An arginine projecting from a loop, next to a largely nonpolar helical surface, marked this site on an archaeal dinitrogenase iron-molybdenum cofactor biosynthesis domain-containing protein. The binder was an antibody Fv.

Target sequence: MKVAIVHNKENDLSPLDMGEIISIVDTDEKKVSQYENPGFERVPGGKEIAMATILRLKPDALIVKDGMMCPGSYRMSMGRIKFAYLQEEKLDDVLPKLENVGDFLTDDIPVDVYREDD

Starting design: VH: QVQLVQSGAEVKKPGASVKVSCKASGYTFTDHSMHWVRQAPGQGLEWMGRILPDNGDTKYAPRLQDRVTMTRDTSTSTVYMELSSLRSEDTAVYYCARIGYFDELHPDYWGQGTTVTVSS VL: DVVMTQSPLSLPVTLGQPASISCKSSQSLLRPAGFQFLNWFQQRPGQSPRRLIYEASDRASGVPDRFSGSGSGTDFTLKISRVEAEDVGVYYCMQIDEEPYTFGQGTRLEIK

The two are predicted to dock like this:
Amino acid sequence: MKVAIVHNKENDLSPLDMGEIISIVDTDEKKVSQYENPGFERVPGGKEIAMATILRLKPDALIVKDGMMCPGSYRMSMGRIKFAYLQEEKLDDVLPKLENVGDFLTDDIPVDVYREDD
Amino acid sequence: QVQLVQSGAEVKKPGASVKVSCKASGYTFTDHSMHWVRQAPGQGLEWMGRILPDNGDTKYAPRLQDRVTMTRDTSTSTVYMELSSLRSEDTAVYYCARIGYFDELHPDYWGQGTTVTVSS
Amino acid sequence: DVVMTQSPLSLPVTLGQPASISCKSSQSLLRPAGFQFLNWFQQRPGQSPRRLIYEASDRASGVPDRFSGSGSGTDFTLKISRVEAEDVGVYYCMQIDEEPYTFGQGTRLEIK
């Protein structure tokens, strides 16, 4: 299974437009591929660019947290990938959980993941 | 239906300022950036800058940043572009436009254009 | 600033014949996952511009399939397979990869 994670250079999980790195973790082959995030700090549209990038890398799932997405990026993802809603803030804390990521996959994520700022 | 409706034509003298409005309708005004693009007579398109109506953040083309100001009024769904210290080379049609990265999410929409003439 | 250079600047074409317009950027627009934030716009006489192509090669909604975009990195092409009378106008490439966004000089397509 291929799982996408967006994070900064300090390996903090980040909103789609604030992480420098898109990591694709292949849980079957136990490999990590890392890509520069073209959505990083792009204003406007960084989250949508990051989501479009993720979708072209064809992962099975994306790790999400509150505030990670916007309505537009969520709309782009619908029917194309699944999500794992996790509480971990560091890449090193997420990676061990990916052995069982299939137990956390959902299409129905909390609105706080993609809510627009007030 | 998405519409961008601009203010009417203006005639100005060198050294004056002009403020062009662009009223948006048919979509959630604060969800999309607004761009300004101008075109001098017989010339090509020049990107002037953009505003994020949500928070008012702006980015301007370096050639114009000393003279251009973009603002918005969220209560009227209107964006404004003000160009100061006008010169004859600022004679152009000025467009507001909504231009997204991906057409399937955000098709482009353009205002009808506002002619600004700078003459002595 | 990224400089966009179009050629030709004037393109007389016989009705029903193909047309091809080149656009070159001063730096590569190629991003990870194959992104290229390169647009093509059409401006008919007396009208506002409209987008024909986004992402270098994807047709915008409602654009006829006789229009196609191609290219990668610094070299991009807009093609019209069979020119129609309604295709008269000026064509612009535009990069939205790096602010300030920039247009090519424009290519004026005319029926000869």

All structures and binding effects here were predictions, and experiments might show otherwise. Binder residues are labelled heavy or light and numbered sequentially along each chain; all other residues are the target's.

At the start, that arginine, Arg42, met heavy Tyr101 and light Phe37, Ile96 and Asp97, while heavy CDR3 and light CDR1 covered the helix around Ile49 and Ala52. Each candidate was built on, and compared with, the reference, meaning the best design up to that point.

## Candidate 1

In the heavy L52E and heavy L105W variant, the predicted interaction with the target was greatly strengthened. Heavy Leu105 had rested against Glu48 and Met76; the broader tryptophan kept Met76 and reached Leu55 and Arg80. Heavy position 52 gave up Val43 and only grazed Pro44. Elsewhere, heavy Glu104 gained a salt bridge to Arg80, and heavy Asp31 met Pro71. Extra burial by the indole was a plausible contributor, but neither replacement was tested alone. Both were carried forward.

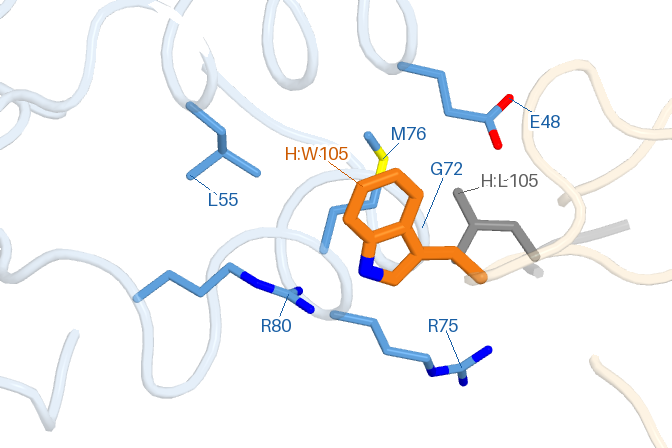
Heavy L105W near target Leu55, Met76 and Arg80, with the old side chain gray, the new one orange and target residues blue. These views use one predicted model apiece and draw its polar contacts as dashes; the description keeps to bonds found in a majority of the models.

## Candidate 2

Light F35Y with light F37Q was expected to weaken binding severely. In the reference, light Phe35 lay against Pro38, Ala52, Thr53 and Arg56, and light Phe37 against Arg42 and Ile49. The candidate could not be placed reliably on the target. Added polarity may have suited this surface poorly, and both phenylalanines stayed.

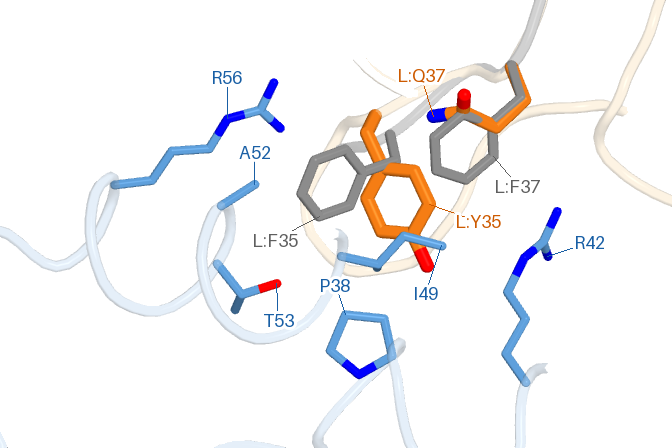
Light F35Y and F37Q, laid onto the reference pose, among target Pro38, Arg42, Ile49, Ala52, Thr53 and Arg56.

## Candidate 3

For modelled binding, heavy E52Y with heavy Y101F was harmful. Heavy Tyr101 had hydrogen-bonded to Arg42 and the Pro44 backbone while lying along their loop; phenylalanine retained only the Ile49 contact. Heavy Tyr52 reached Val43, but heavy Arg50 left Pro44 and heavy Glu104 lost its bridge to Arg80. The missing hydroxyl offered a likely explanation, though its effect was not isolated. Neither replacement was kept.

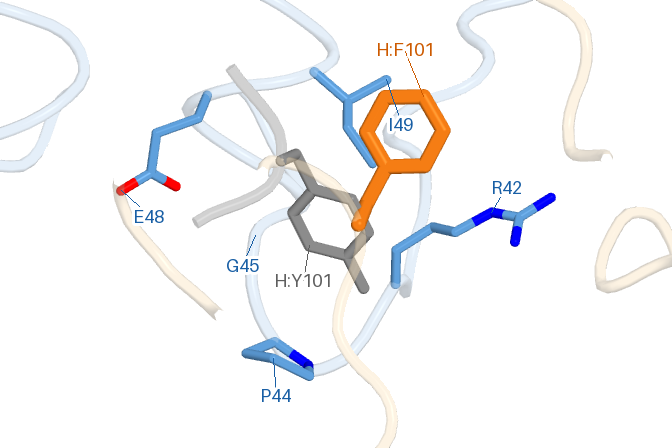
Heavy Y101F beside target Arg42, Pro44, Gly45 and Ile49.

## Candidate 4

The computed affinity of the heavy S33D and light Y101N variant came out far behind the reference. Both original residues had only brushed Pro44; the aspartate still did, while the asparagine made no stable contact. Heavy Tyr101 lost its packing against Pro44, heavy Glu104 its bridge to Arg80, and heavy His106 its hydrogen bond to Glu48. The discarded pair may therefore have disturbed heavy CDR3 indirectly.

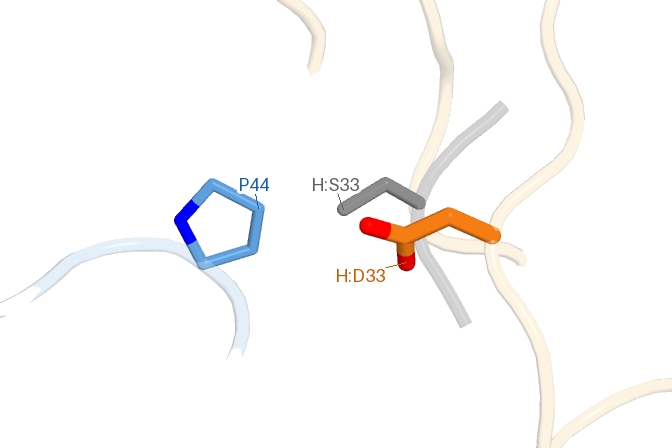
Heavy S33D beside target Pro44.

## Candidate 5

This mutant carried heavy Y101R and light D97N; predicted binding was sharply diminished. Both original residues had hydrogen-bonded to Arg42, and no dependable pose emerged without them. Adding a positive charge and removing a negative one beside an arginine probably worked against association. The reference stood.

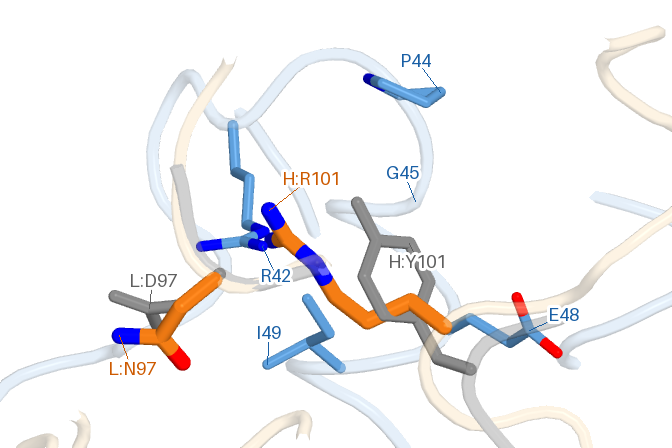
Heavy Y101R and light D97N, laid onto the reference pose, near target Arg42, Pro44 and Ile49.

## Candidate 6

In the heavy E52D variant, the modelled interaction was greatly weakened. Heavy Glu52 had only skimmed Pro44, yet shortening it by a methylene, with the charge intact, left the binder's placement uncertain. The contacts did not explain so large an effect. Glutamate was retained.

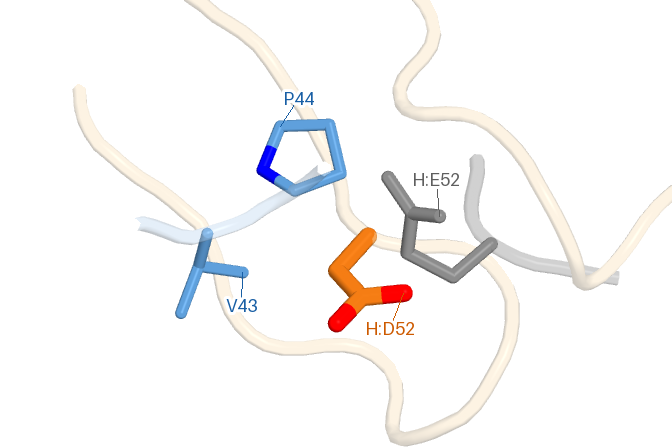
Heavy E52D near target Val43 and Pro44.

## Candidate 7

The prediction for light A33M was stronger binding. Alanine had scarcely reached Pro38, Thr53 and Arg56. Methionine settled against Tyr35, Pro38, Thr53 and Leu57, and its backbone hydrogen-bonded to Arg56. The long, flexible side chain apparently filled a nonpolar patch that a methyl group had left uncovered. Meanwhile, heavy His106 exchanged its Glu48 hydrogen bond for one to Arg75 and gained contact with Met76. This candidate became the reference.

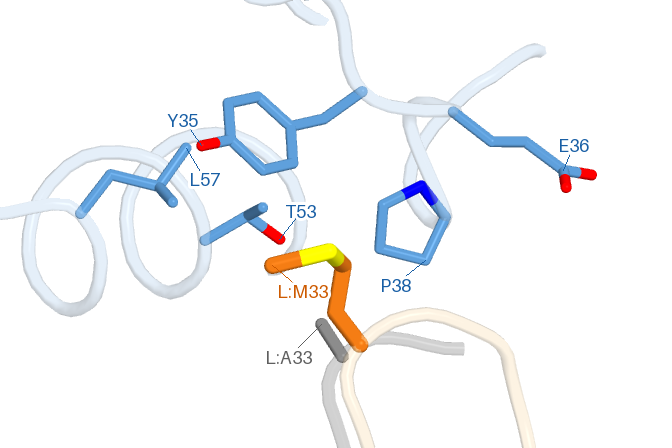
Light A33M among target Tyr35, Pro38, Thr53 and Leu57.

## Candidate 8

For predicted binding, heavy E52M with heavy Y101G was very harmful. Glycine removed both the ring that had lain against Arg42, Gly45 and Ile49 and its hydrogen-bonding hydroxyl, and may also have loosened the loop. No trustworthy pose resulted. Heavy position 52 had already proved sensitive despite its marginal contact, so either replacement could have contributed. Both were dropped.

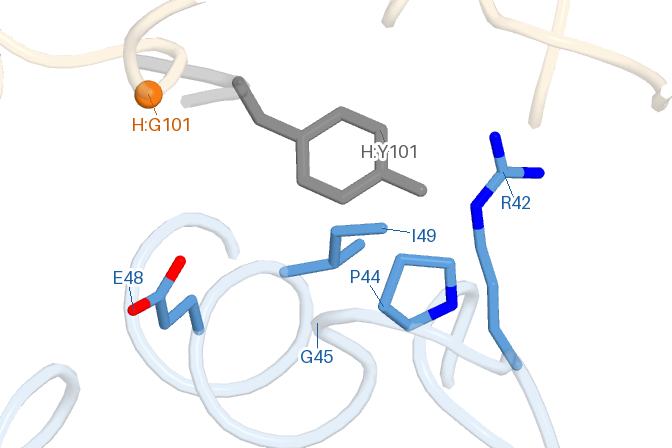
Heavy Y101G, laid onto the reference pose, near target Arg42, Pro44, Gly45 and Ile49.

## Candidate 9

Set against the reference, the expected affinity of light D97Q fell far behind. Glutamine preserved the backbone hydrogen bond to Arg42 but lost the salt bridge, and heavy His106 lost its bond to Arg75. New contacts from light Arg31 and light Pro32 to Pro38 did not compensate. This suggested that Arg42 needed a negatively charged partner here, and aspartate stayed.

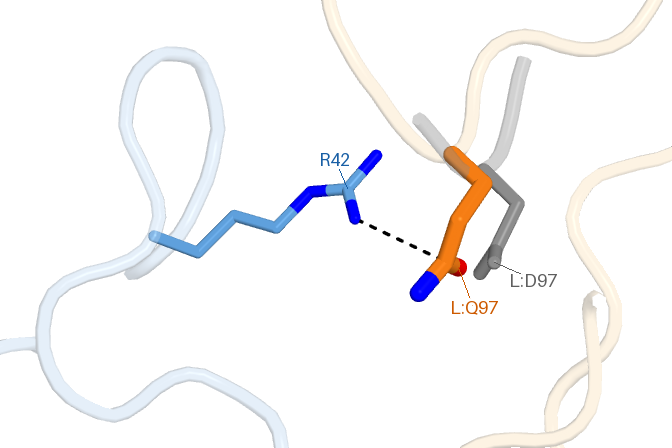
Light D97Q beside target Arg42.

## Candidate 10

With heavy G replacing the aspartate in heavy D31G, computed binding was diminished. Heavy Asp31 had leaned on Pro71 and formed a salt bridge with Arg75, whereas glycine held no lasting contact. The heavy His106 bond to Arg75 also disappeared. Loosening the hold on this helix probably accounted for the decline, and the replacement was set aside.

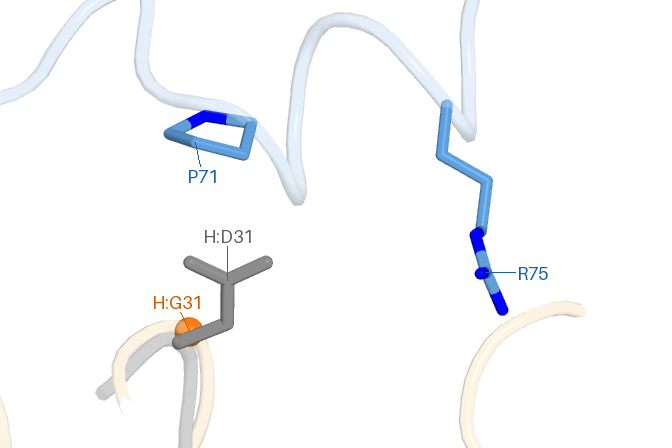
Heavy D31G near target Pro71 and Arg75.

## Candidate 11

In the heavy W105L and light D97L variant, the predicted interaction was much weakened. Heavy Leu105 contacted Glu48 and Met76 and made a backbone hydrogen bond to Arg75, but no longer reached Leu55 or Arg80. Light Leu97 kept the backbone bond to Arg42 without the salt bridge. Among other shifts, heavy Tyr101 lost its Arg42 hydrogen bond. Since light D97Q alone had been very costly, the tryptophan's share remained unclear. The reference was unchanged.

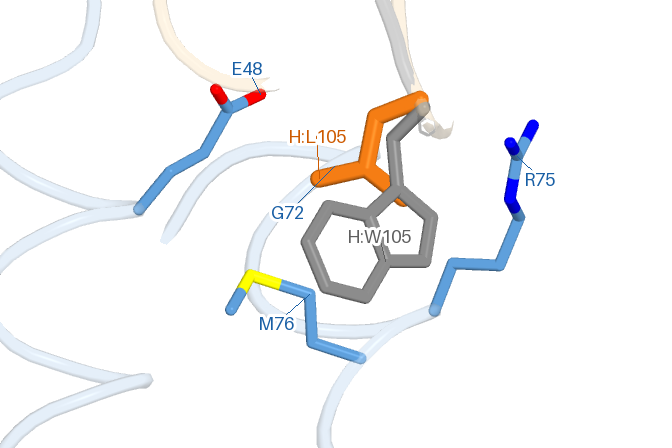
Heavy W105L, with the old binder laid onto the new pose, near target Glu48, Gly72, Arg75 and Met76.

## Candidate 12

Heavy E104Q was expected to leave binding essentially unchanged. Its salt bridge to Arg80 gave way to a glancing contact. Unlike the pairing at Arg42, this one seemed dispensable, perhaps because the attraction only just repaid the cost of shedding water. The reference kept glutamate.

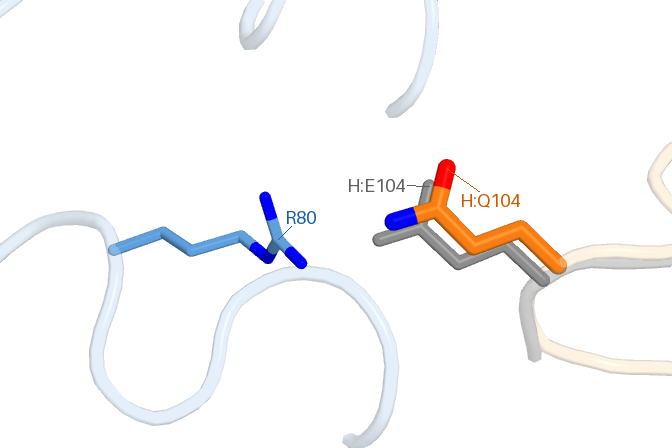
Heavy E104Q beside target Arg80.

## Candidate 13

For modelled binding, light P32K was of little consequence. Lysine maintained proline's contact with Glu36 and added a salt bridge to it, while heavy His106 lost its bond to Arg75. The changes may have offset each other, or a bridge from so flexible a side chain may have been worth little. Proline stayed.

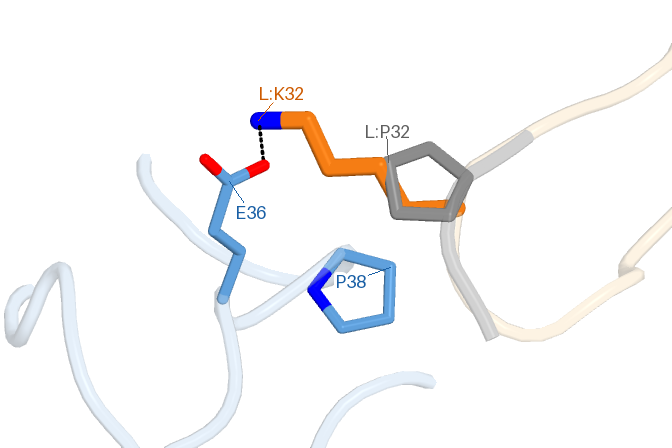
Light P32K near target Glu36 and Pro38.

## Candidate 14

The computed affinity of light M33V came out behind the reference. Valine retained Thr53 and the backbone bond to Arg56 but lost Tyr35, Pro38 and Leu57. Light Pro32 picked up Pro38, while heavy Asp31 and heavy His106 slipped from Pro71 and Met76, respectively. As with alanine, nonpolar character seemed insufficient without reach, and methionine remained.

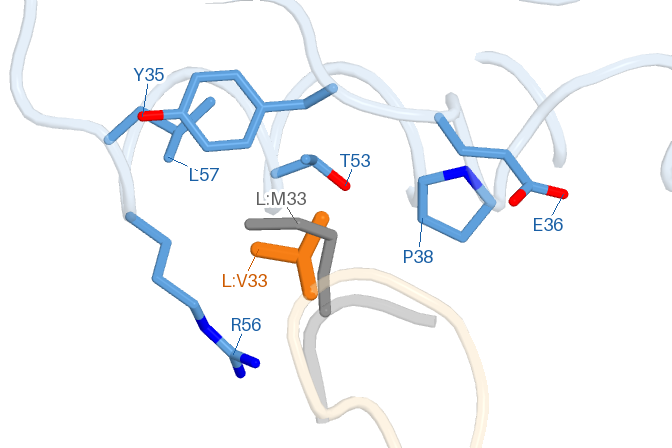
Light M33V among target Tyr35, Pro38, Thr53, Arg56 and Leu57.

## Candidate 15

This mutant carried heavy H106W; predicted binding was enhanced. Tryptophan lay against Glu48, Gly72 and Met76, as histidine had. It lacked histidine's hydrogen bond to Arg75, but the backbone of heavy Trp105 now supplied one. The larger ring probably covered the same patch more fully. The replacement was carried forward.

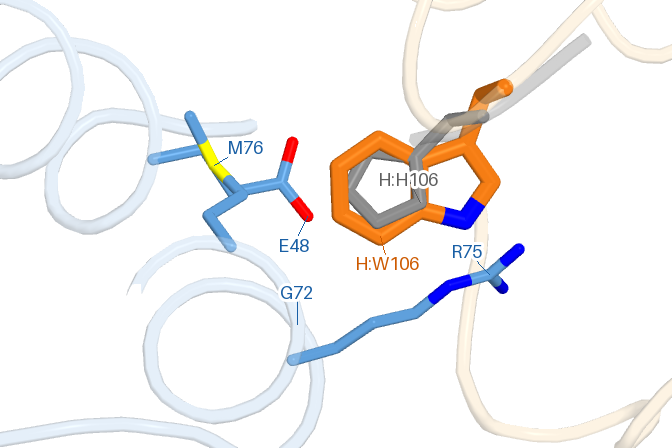
Heavy H106W among target Glu48, Gly72, Arg75 and Met76.

## The resulting design

Candidate 15 was the best overall, with predicted binding far better than that of the start. It combined heavy L52E, L105W and H106W with light A33M.

Final sequence: VH: QVQLVQSGAEVKKPGASVKVSCKASGYTFTDHSMHWVRQAPGQGLEWMGRIEPDNGDTKYAPRLQDRVTMTRDTSTSTVYMELSSLRSEDTAVYYCARIGYFDEWWPDYWGQGTTVTVSS VL: DVVMTQSPLSLPVTLGQPASISCKSSQSLLRPMGFQFLNWFQQRPGQSPRRLIYEASDRASGVPDRFSGSGSGTDFTLKISRVEAEDVGVYYCMQIDEEPYTFGQGTRLEIK

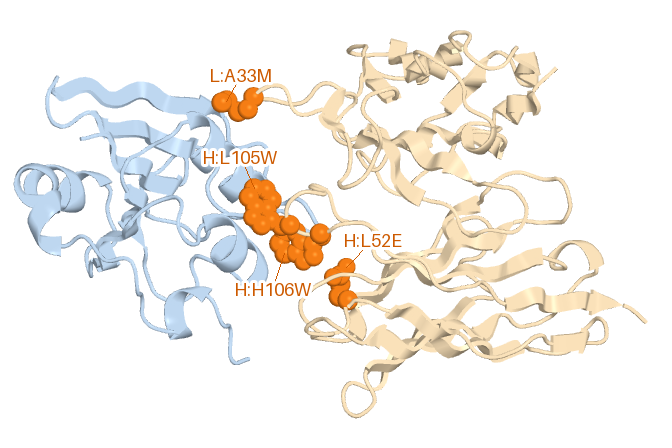
The whole final complex, with the target pale blue, the binder pale orange and side chains differing from the start as orange spheres.

Around Arg42, the predictions favored aspartate at light 97 for its charge, and tyrosine at heavy 101, whose ring and hydroxyl both engaged the loop. Along the helices, they favored a long nonpolar side chain at light 33 and a large aromatic at heavy 106, alongside heavy Trp105, light Phe35 and light Phe37. Support for those last three residues and for heavy Tyr101 came only from paired replacements. Heavy Glu52 and heavy Asp31 also appeared worth keeping, although neither was a prominent contact in the final complex.

Salt bridges differed in value: those from heavy 104 to Arg80 and from light 32 to Glu36 made little predicted difference. The changes that the predictions argued against were removing the negative charge beside Arg42, shortening light 33, heavy 31 or heavy 52, and making the phenylalanine pair in light CDR1 more polar.